The target is a DUF4269 domain-containing protein from Aeromonas.

Target sequence: MPSDLCLLRDELTAAPAAVFPSAKAGLIDWRRLDYLAHGNPRQHSAHALLTAGVWDALAAQCSDLALVSTVAIGLDRPGSDLDIVCQHPEPAAFAAALANQGWQVAQKDADIWLAEQSVTGADGHPWPLELYLTPDPLERLNGWRHLSLMAALLEQFGAAF

Starting binder: MSDFKERLIRRARSLDPKQLPRVLAILRAFYEEFKRHPSRDPEETEEVLRFLEDLIREVEKRL

Co-folded model of the target and the binder:
């Protein structure tokens, strides 16, 4: 559609590029958050929120965790969740502990629980957090694999510009 | 997800032809990985596979 091309170009040129972890030997480590501090403004906001205490508090209660959100690759929309995957050998027990901490929890499958909470950062931006509680290794989750696929495609599509 | 899918399909139509074999190889590798290791959520797995099939088809059209 010729009428929309100029507007689309302006949006792409005006927006700061998202930054995400470089693939190392074909692997992207979504456990690290440092890249968010160097990306677009929504990534900066997410970084500030997660590093103010919630990330460390979750890490102390589970075996592993990672950010598996479109914010990580700059494809988020207003109102997008911060999706965090958490490995725990007993997700039901972890969900119960999170419920006692004020999270809204729901069982998704026999071994899978979800926990939700909205947290407002120091910048005033409300972030809906969604935790996916699983006994499975995080690299095997569709969220992790889907995000990794999107990052790989973005590197290739960005090279086409 | 439908907006993201449409953006990627549009980009696939404009990729440099020299990149098409590399992009196709990446898409096929992810497709086989998802197919071999489906998730606990079969609707999500099916959605991802269908998405990959559409992208692969768009890239194949240009080869």
């Amino acid at each position: 559609m010729p009428s929309d091309l100029c507007l689309l170009r302006d949006e792409l040129t005006a927006a700061p590029a998202a930054v995400f972890p470089s693939a190392k030997a074909g692997l992207i480590d979504w456990r690290r958050l440092d890249y968010l501090a160097h990306g677009n403004p929504r990534q900066h906001s997410a970084h500030a929120l997660l590093t103010a205490g919630v990330w460390d508090a979750l890490a102390a209660q589970c075996s592993d965790l990672a950010l598996v959100s479109t914010v990580a690759i700059g494809l988020d929309r207003p109102g997008s969740d911060l999706d965090i995957v958490c490995q725990h050998p007993e997700p039901a027990a972890f969900a119960a502990a999170l419920a006692n901490q004020g999270w809204q929890v729901a069982q998704k499958d026999a071994d899978i629980w979800l926990a939700e909470q909205s947290v407002t950062g120091a910048d005033g931006h409300p972030w809906p957090l969604e935790l996916y509680l699983t006994p499975d290794p995080l690299e095997r989750l569709n969220g992790w694999r889907h995000l990794s696929l999107m990052a790989a495609l973005l590197e290739q599509f960005g090279a086409a510009f | 997800m439908s907006d993201f899918k449409e953006r990627l399909i549009r980009r696939a139509r404009s990729l440099d032809p020299k990149q098409l074999p590399r992009v196709l190889a990446i898409l096929r590798a992810f497709y086989e990985e998802f197919k071999r290791h489906p998730s606990r959520d079969p609707e999500e797995t099916e959605e991802v596979l269908r998405f990959l099939e559409d992208l692969i088809r768009e890239v194949e059209k240009r080869l």

All structures here were computed, and every binding change reflects a model's assessment of the interface, not a measurement.

## Mutant 1

Methionine in place of binder Leu15, with tyrosine in place of Phe34, was predicted to strengthen binding. Loop residue 15 still lay against target Phe157. On helix 2, Tyr34 kept the ring's packing with target Arg145 and His146 and added a hydrogen bond to the His146 backbone. That bond may explain the gain, though the swaps were not separated. Both entered the incumbent, the best design so far.

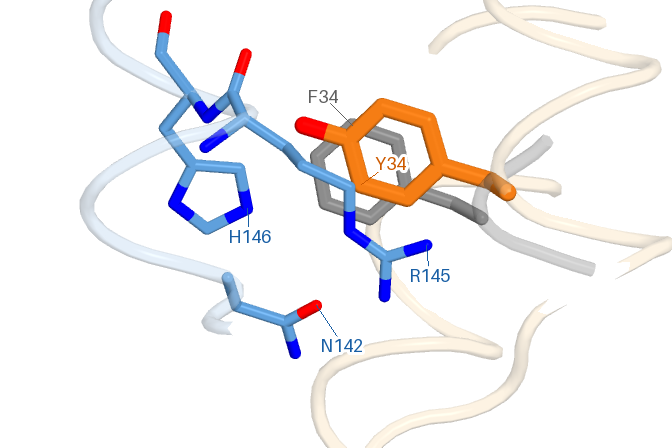
Tyrosine in place of Phe34 near target Asn142, Arg145 and His146, with the old side chain gray, the new orange and target residues blue. In every panel, a dashed line is a polar contact in that particular model; some don't hold up in repeat predictions, and the text doesn't count them.

## Mutant 2

Engineered into the incumbent, leucine in place of Tyr34 and asparagine in place of Arg40 sharply loosened predicted binding. The model could not place this binder reliably. Leucine cannot make Tyr34's hydrogen bond, and neutral asparagine cannot form loop residue Arg40's salt bridges with target Asp111 and Asp136. Either loss might have mattered.

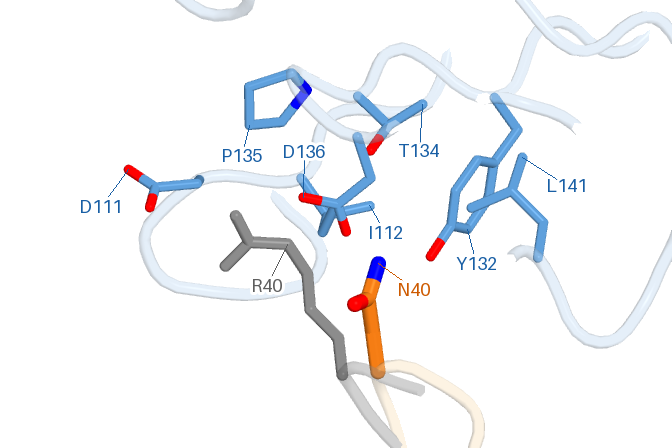
Asparagine in place of Arg40, overlaid on the earlier pose near target Asp111, Ile112 and Asp136.

## Mutant 3

Relative to the incumbent, arginine in place of Ala29 and threonine in place of Glu44 seemed to favor the modelled complex. Position 29, on helix 2, had no lasting contact either way. On helix 3, Glu44 had touched target Asn142 and His146, whereas Thr44 met target Asp10, where an acid would probably be less welcome.

The binder shifted, giving up several contacts with target Gln156 while its Phe4 settled against target Leu75, Leu153 and Leu154. That hydrophobic packing may have driven the gain. Both swaps were kept.

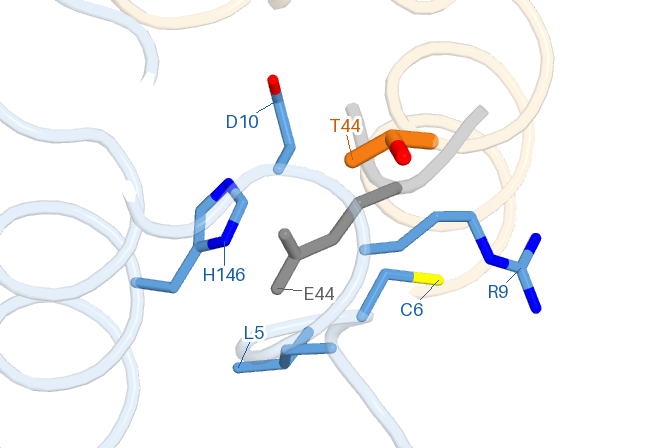
Threonine in place of Glu44 near target Arg9, Asp10 and His146, with the old binder overlaid on the new pose.

## Mutant 4

Arginine in place of Glu33, with glutamine in place of Arg40, was expected to weaken binding greatly. In the shifted incumbent, Glu33 on helix 2 rested on target Ala18 and Phe20, and Arg40 on target Thr13. The mutant had no dependable pose, so I could not tell whether lost packing or altered charge was responsible.

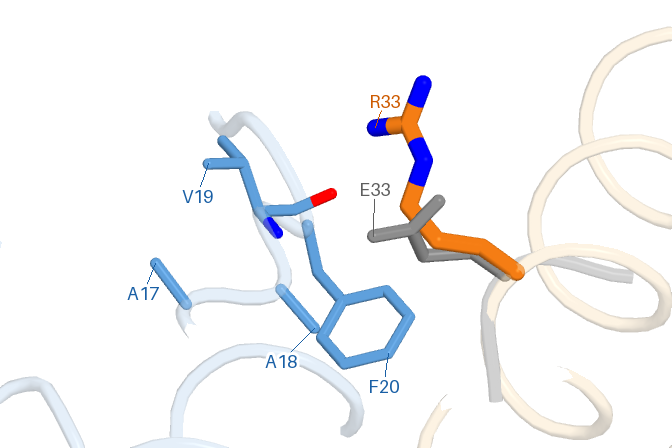
Arginine in place of Glu33, overlaid on the earlier pose near target Ala18 and Phe20.

## Mutant 5

Built into the incumbent, leucine in place of Phe30 and threonine in place of Asp41 loosened computed binding. Phe30, on helix 2, had spanned target Phe20, Pro21, Leu149, Ala152 and Leu153. As the binder shifted, leucine held only the last three, suggesting it was too small to bridge both surfaces. Loop position 41 lost just a glancing contact with target Asp10.

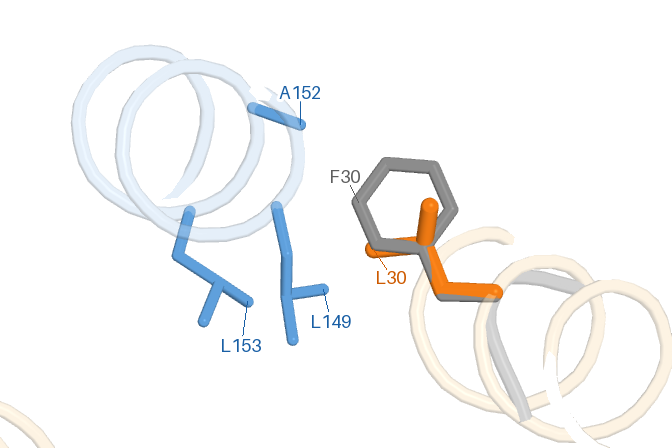
Leucine in place of Phe30 near target Leu149, Ala152 and Leu153, with the old binder overlaid on the new pose.

## Mutant 6

Compared with the incumbent, methionine in place of Arg11 and valine in place of Met15 appeared to strongly disfavor the predicted complex. Both new residues still touched target Phe157, and Met11 reached target Phe161, but the binder docked differently. Arg11, on helix 1, had hydrogen-bonded to the Phe157 backbone. Methionine's side chain cannot do that, so an anchor may have been lost.

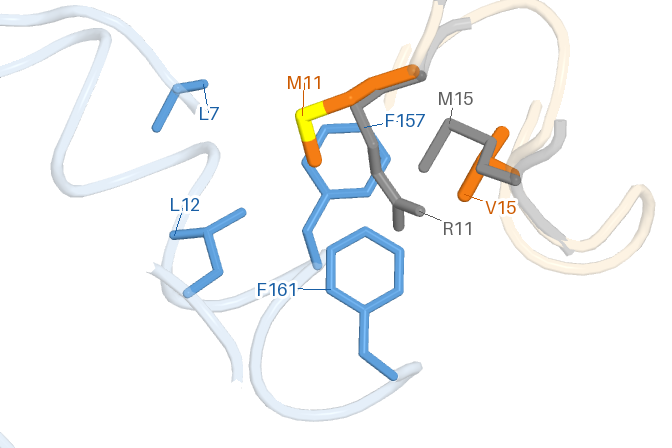
Methionine in place of Arg11 and valine in place of Met15 near target Phe157 and Phe161, with the old binder overlaid on the new pose.

## Mutant 7

Tyrosine in place of Phe4, with glutamine in place of Glu47, was predicted to weaken binding. Phe4, on helix 1, had nestled among target Leu75, Met150, Leu153 and Leu154. In a different pose, tyrosine kept only Leu75, hydrogen-bonding to its backbone. I suspect the hydroxyl suited that greasy pocket poorly. Position 47, on helix 3, had merely grazed target Ser3.

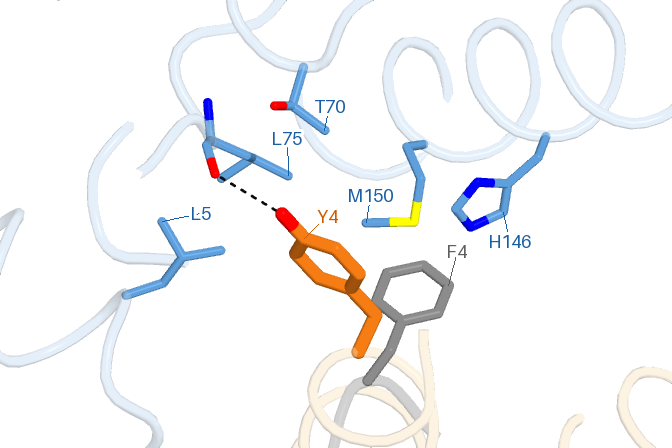
Tyrosine in place of Phe4 near target Leu75 and Met150, with the old binder overlaid on the new pose.

## Mutant 8

Introduced into the incumbent, glutamate in place of Tyr34 and asparagine in place of His37 greatly loosened modelled binding. Glu34 made a salt bridge with target Arg145 but lost tyrosine's hold on target Phe20 and His146. Loop residue 37 kept its backbone hydrogen bond to Arg145 while leaving target Pro16 and Ala18.

The binder slid, restoring Arg40's salt bridges but pulling its Phe30 off target Phe20 and Pro21. The ion pairs apparently could not make up for the aromatic packing.

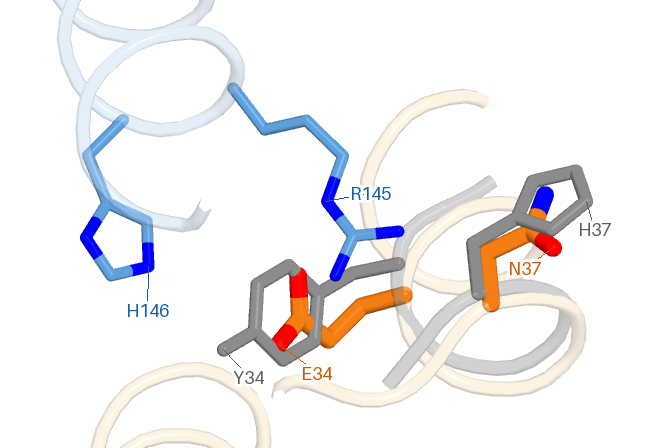
Glutamate in place of Tyr34 and asparagine in place of His37 near target Arg145 and His146, with the old binder overlaid on the new pose.

## Mutant 9

Relative to the incumbent, threonine in place of Ser2 and lysine in place of Arg22 seemed to disfavor the computed complex. Position 2, on helix 1, lost a faint contact with target Met1, while Lys22, on helix 2, sat closer to target Gln156 than arginine had. Those changes explained little, but an accompanying shift separated binder Phe4 from target Leu153 and binder Phe30 from target Pro21.

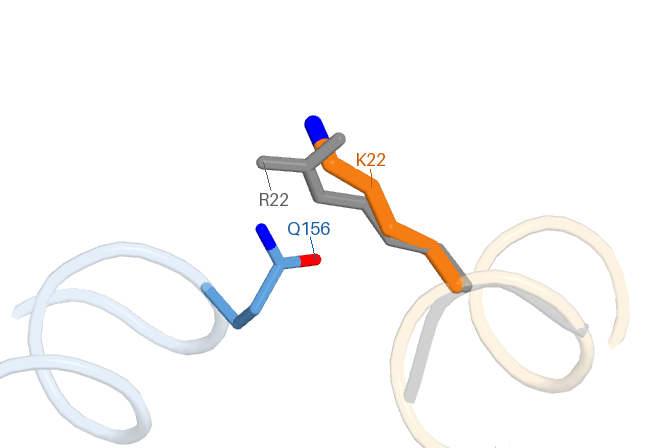
Lysine in place of Arg22 near target Gln156, with the old binder overlaid on the new pose.

## Mutant 10

Isoleucine in place of Leu27, with valine in place of Glu33, was expected to weaken binding severely. No trustworthy pose emerged. Leu27 had leaned on target Phe157, and Glu33 on target Ala18 and Phe20. Both replacements are beta-branched, which helices tend to dislike, so they may have disturbed helix 2 as well as its contacts.

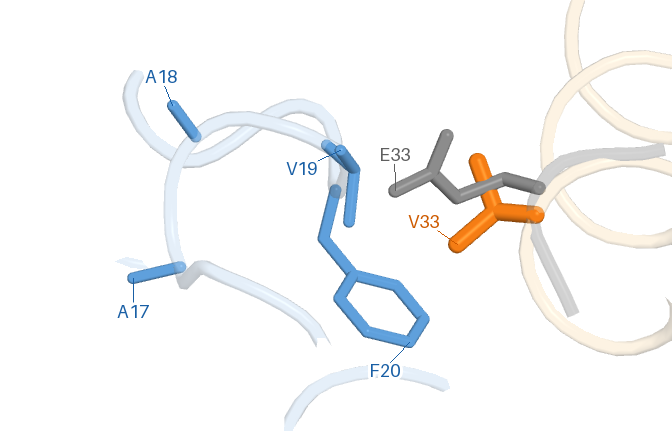
Valine in place of Glu33 near target Ala18, Val19 and Phe20.

## Mutant 11

Engineered into the incumbent, glutamate in place of Asp3 and asparagine in place of His37 tightened predicted binding. Asp3, on helix 1, had hardly reached target Arg77, but glutamate, one carbon longer, formed a salt bridge with it. Asn37 preserved the backbone bond to target Arg145, and binder Ser39 gained a hydrogen bond to target Asn142.

Both swaps were carried forward. Asn37's presence here suggested that Glu34 had been the main problem in mutant 8.

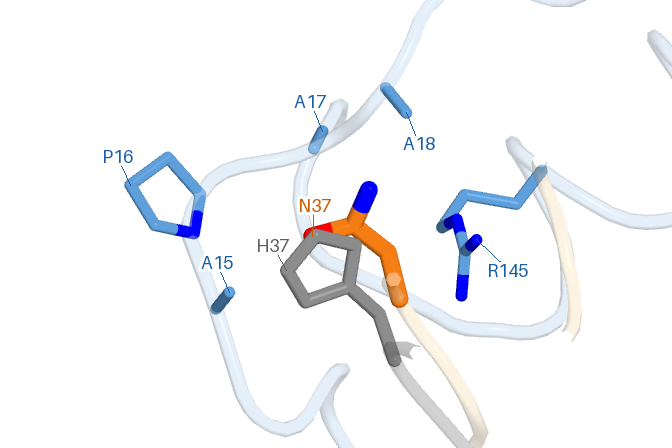
Asparagine in place of His37 near target Pro16, Ala18 and Arg145.

## Mutant 12

Against the new incumbent, serine in place of Asp16 and arginine in place of Pro21 appeared to strongly disfavor the modelled complex. The binder docked differently, yet neither position touched the target steadily before or after, so contacts gave no explanation. Perhaps loop residue Asp16 and Pro21, early in helix 2, helped shape the binder itself.

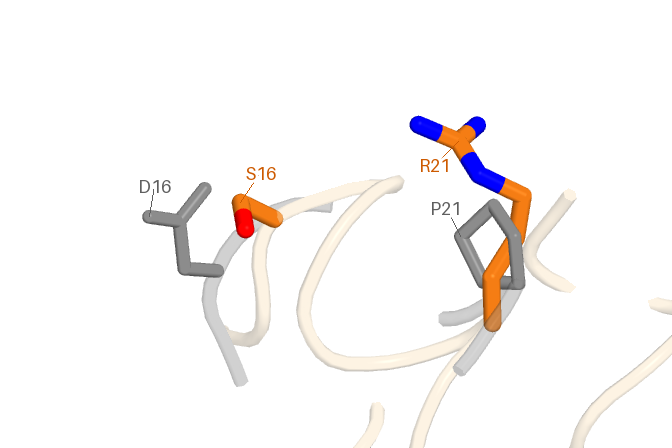
Serine in place of Asp16 and arginine in place of Pro21, with the old binder overlaid on the new pose and no target residue near enough to draw.

## Mutant 13

Phenylalanine in place of Glu33, with aspartate in place of Thr45, was predicted to weaken binding. Residue 33 left target Phe20 for target Glu139 and Arg145, and position 45, previously free on helix 3, made a salt bridge with Arg145. The binder's shift broke Glu3's bridge to target Arg77 and drew Phe4 off target Leu75 and Leu154, probably a poor trade.

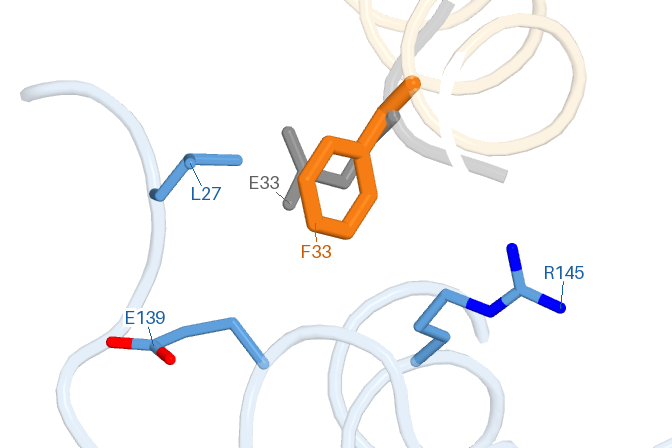
Phenylalanine in place of Glu33 near target Glu139 and Arg145, with the old binder overlaid on the new pose.

## Mutant 14

Built into the incumbent, leucine in place of Ile26 and phenylalanine in place of Glu33 sharply loosened computed binding. Ile26, on helix 2, had rested against target Gln156, and Glu33 against target Phe20. Changing shape at one and bulk at the other may have spoiled the helix's fit, but without a reliable pose that remained a guess.

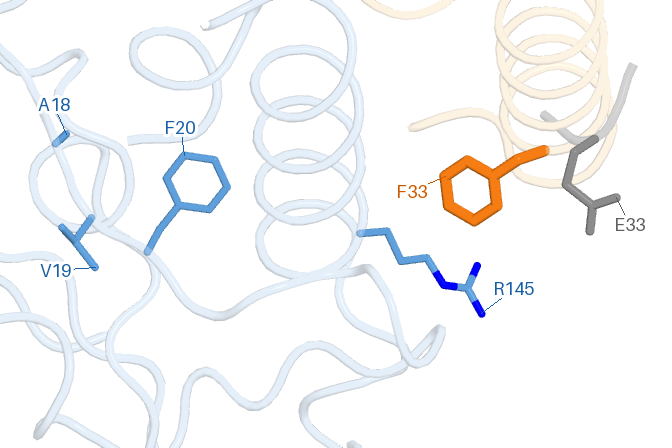
Phenylalanine in place of Glu33 near target Phe20 and Arg145.

## Mutant 15

Relative to the incumbent, serine in place of Asp16 and glutamate in place of Arg22 seemed to heavily disfavor the predicted complex. Arg22 had hydrogen-bonded to target Gln156 in this incumbent, whereas the shorter glutamate only brushed it. The binder moved, and Glu3 lost target Arg77. Ser16 again made no lasting contact, but having appeared in both this mutant and mutant 12, it could not be cleared.

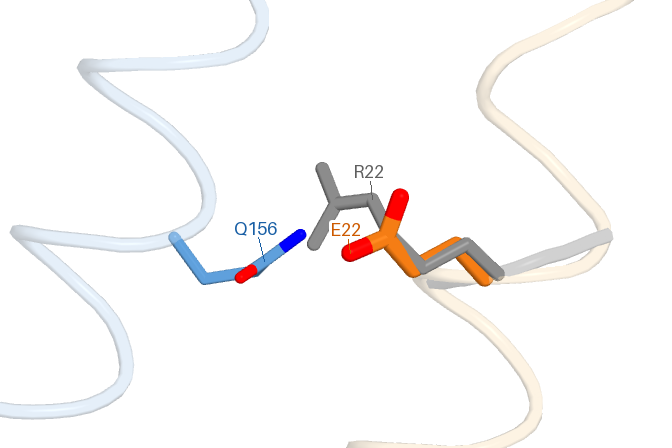
Glutamate in place of Arg22 near target Gln156.

## Mutant 16

Alanine in place of Arg22, with leucine in place of Phe30, was expected to weaken binding greatly. Alanine could not hydrogen-bond to target Gln156, and Leu30 again missed target Phe20 and Pro21. Binder Tyr34 also left Phe20 as the pose shifted. The losses along helix 2 plausibly added up.

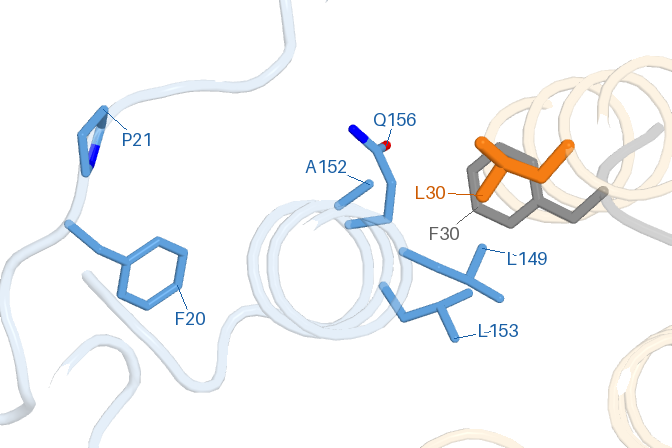
Leucine in place of Phe30 near target Phe20, Pro21, Leu149 and Leu153.

## Mutant 17

Introduced into the incumbent, glutamine in place of Phe30 and phenylalanine in place of Glu33 drastically loosened modelled binding. The model found no convincing placement. Both original residues had touched target Phe20, and polar glutamine was probably a poor match for Phe30's hydrophobic surroundings, although Phe33 may have shared the blame.

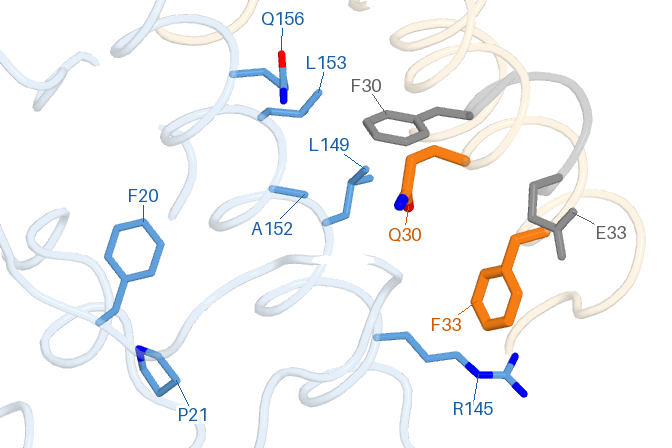
Glutamine in place of Phe30 and phenylalanine in place of Glu33 near target Phe20, Arg145 and Leu149.

## Mutant 18

Compared with the incumbent, isoleucine in place of Leu27 and glutamate in place of Arg29 appeared to strongly disfavor the computed complex. The pose was again unresolved. Arg29 had no stable target contact, so suspicion fell on Leu27's packing against target Phe157, especially after mutant 10. Isoleucine was never tested alone, however.

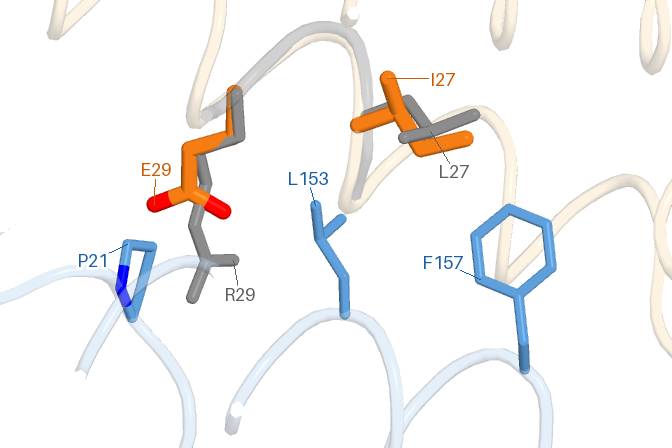
Isoleucine in place of Leu27 and glutamate in place of Arg29, overlaid on the earlier pose near target Leu153 and Phe157.

## What the predictions favor

The best design was mutant 11, carrying Glu3, Met15, Arg29, Tyr34, Asn37 and Thr44. Its interface was modelled with confidence, and its predicted binding far exceeded the starting binder's.

Final binder: MSEFKERLIRRARSMDPKQLPRVLAILRRFYEEYKRNPSRDPETTEEVLRFLEDLIREVEKRL

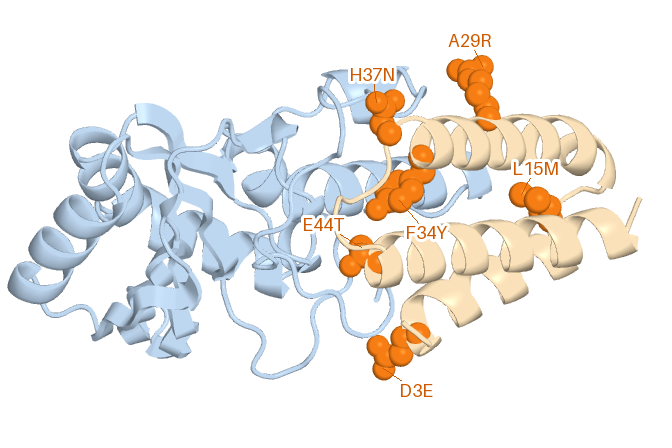
The final complex, with the target pale blue, the binder pale orange and side chains that differ from the start as orange spheres.

The predictions favored hydrophobic anchors on the binder: Phe4 among target Leu75, Met150, Leu153 and Leu154; Phe30 bridging target Phe20 and Pro21 to the Leu149–Leu153 stretch; and Leu8, Met15, Val23 and Leu27 around target Phe157. Position 34 appeared to want an aromatic hydrogen-bonder for target Phe20 and His146.

Around these, the model preferred long polar side chains, with binder Glu3 reaching target Arg77, Arg11 the target Phe157 backbone and Arg22 target Gln156. Binder Asn37 and Ser39 added hydrogen bonds to target Arg145 and Asn142.

Since swaps always came in pairs, the warnings are tentative. The predictions argued against smaller or more polar residues at binder positions 4 and 30, losing the ring at 34, beta-branching at 27, and replacing Arg11, Asp16, Arg22, Glu33 or Arg40. New salt bridges did not appear to pay when the anchors slipped.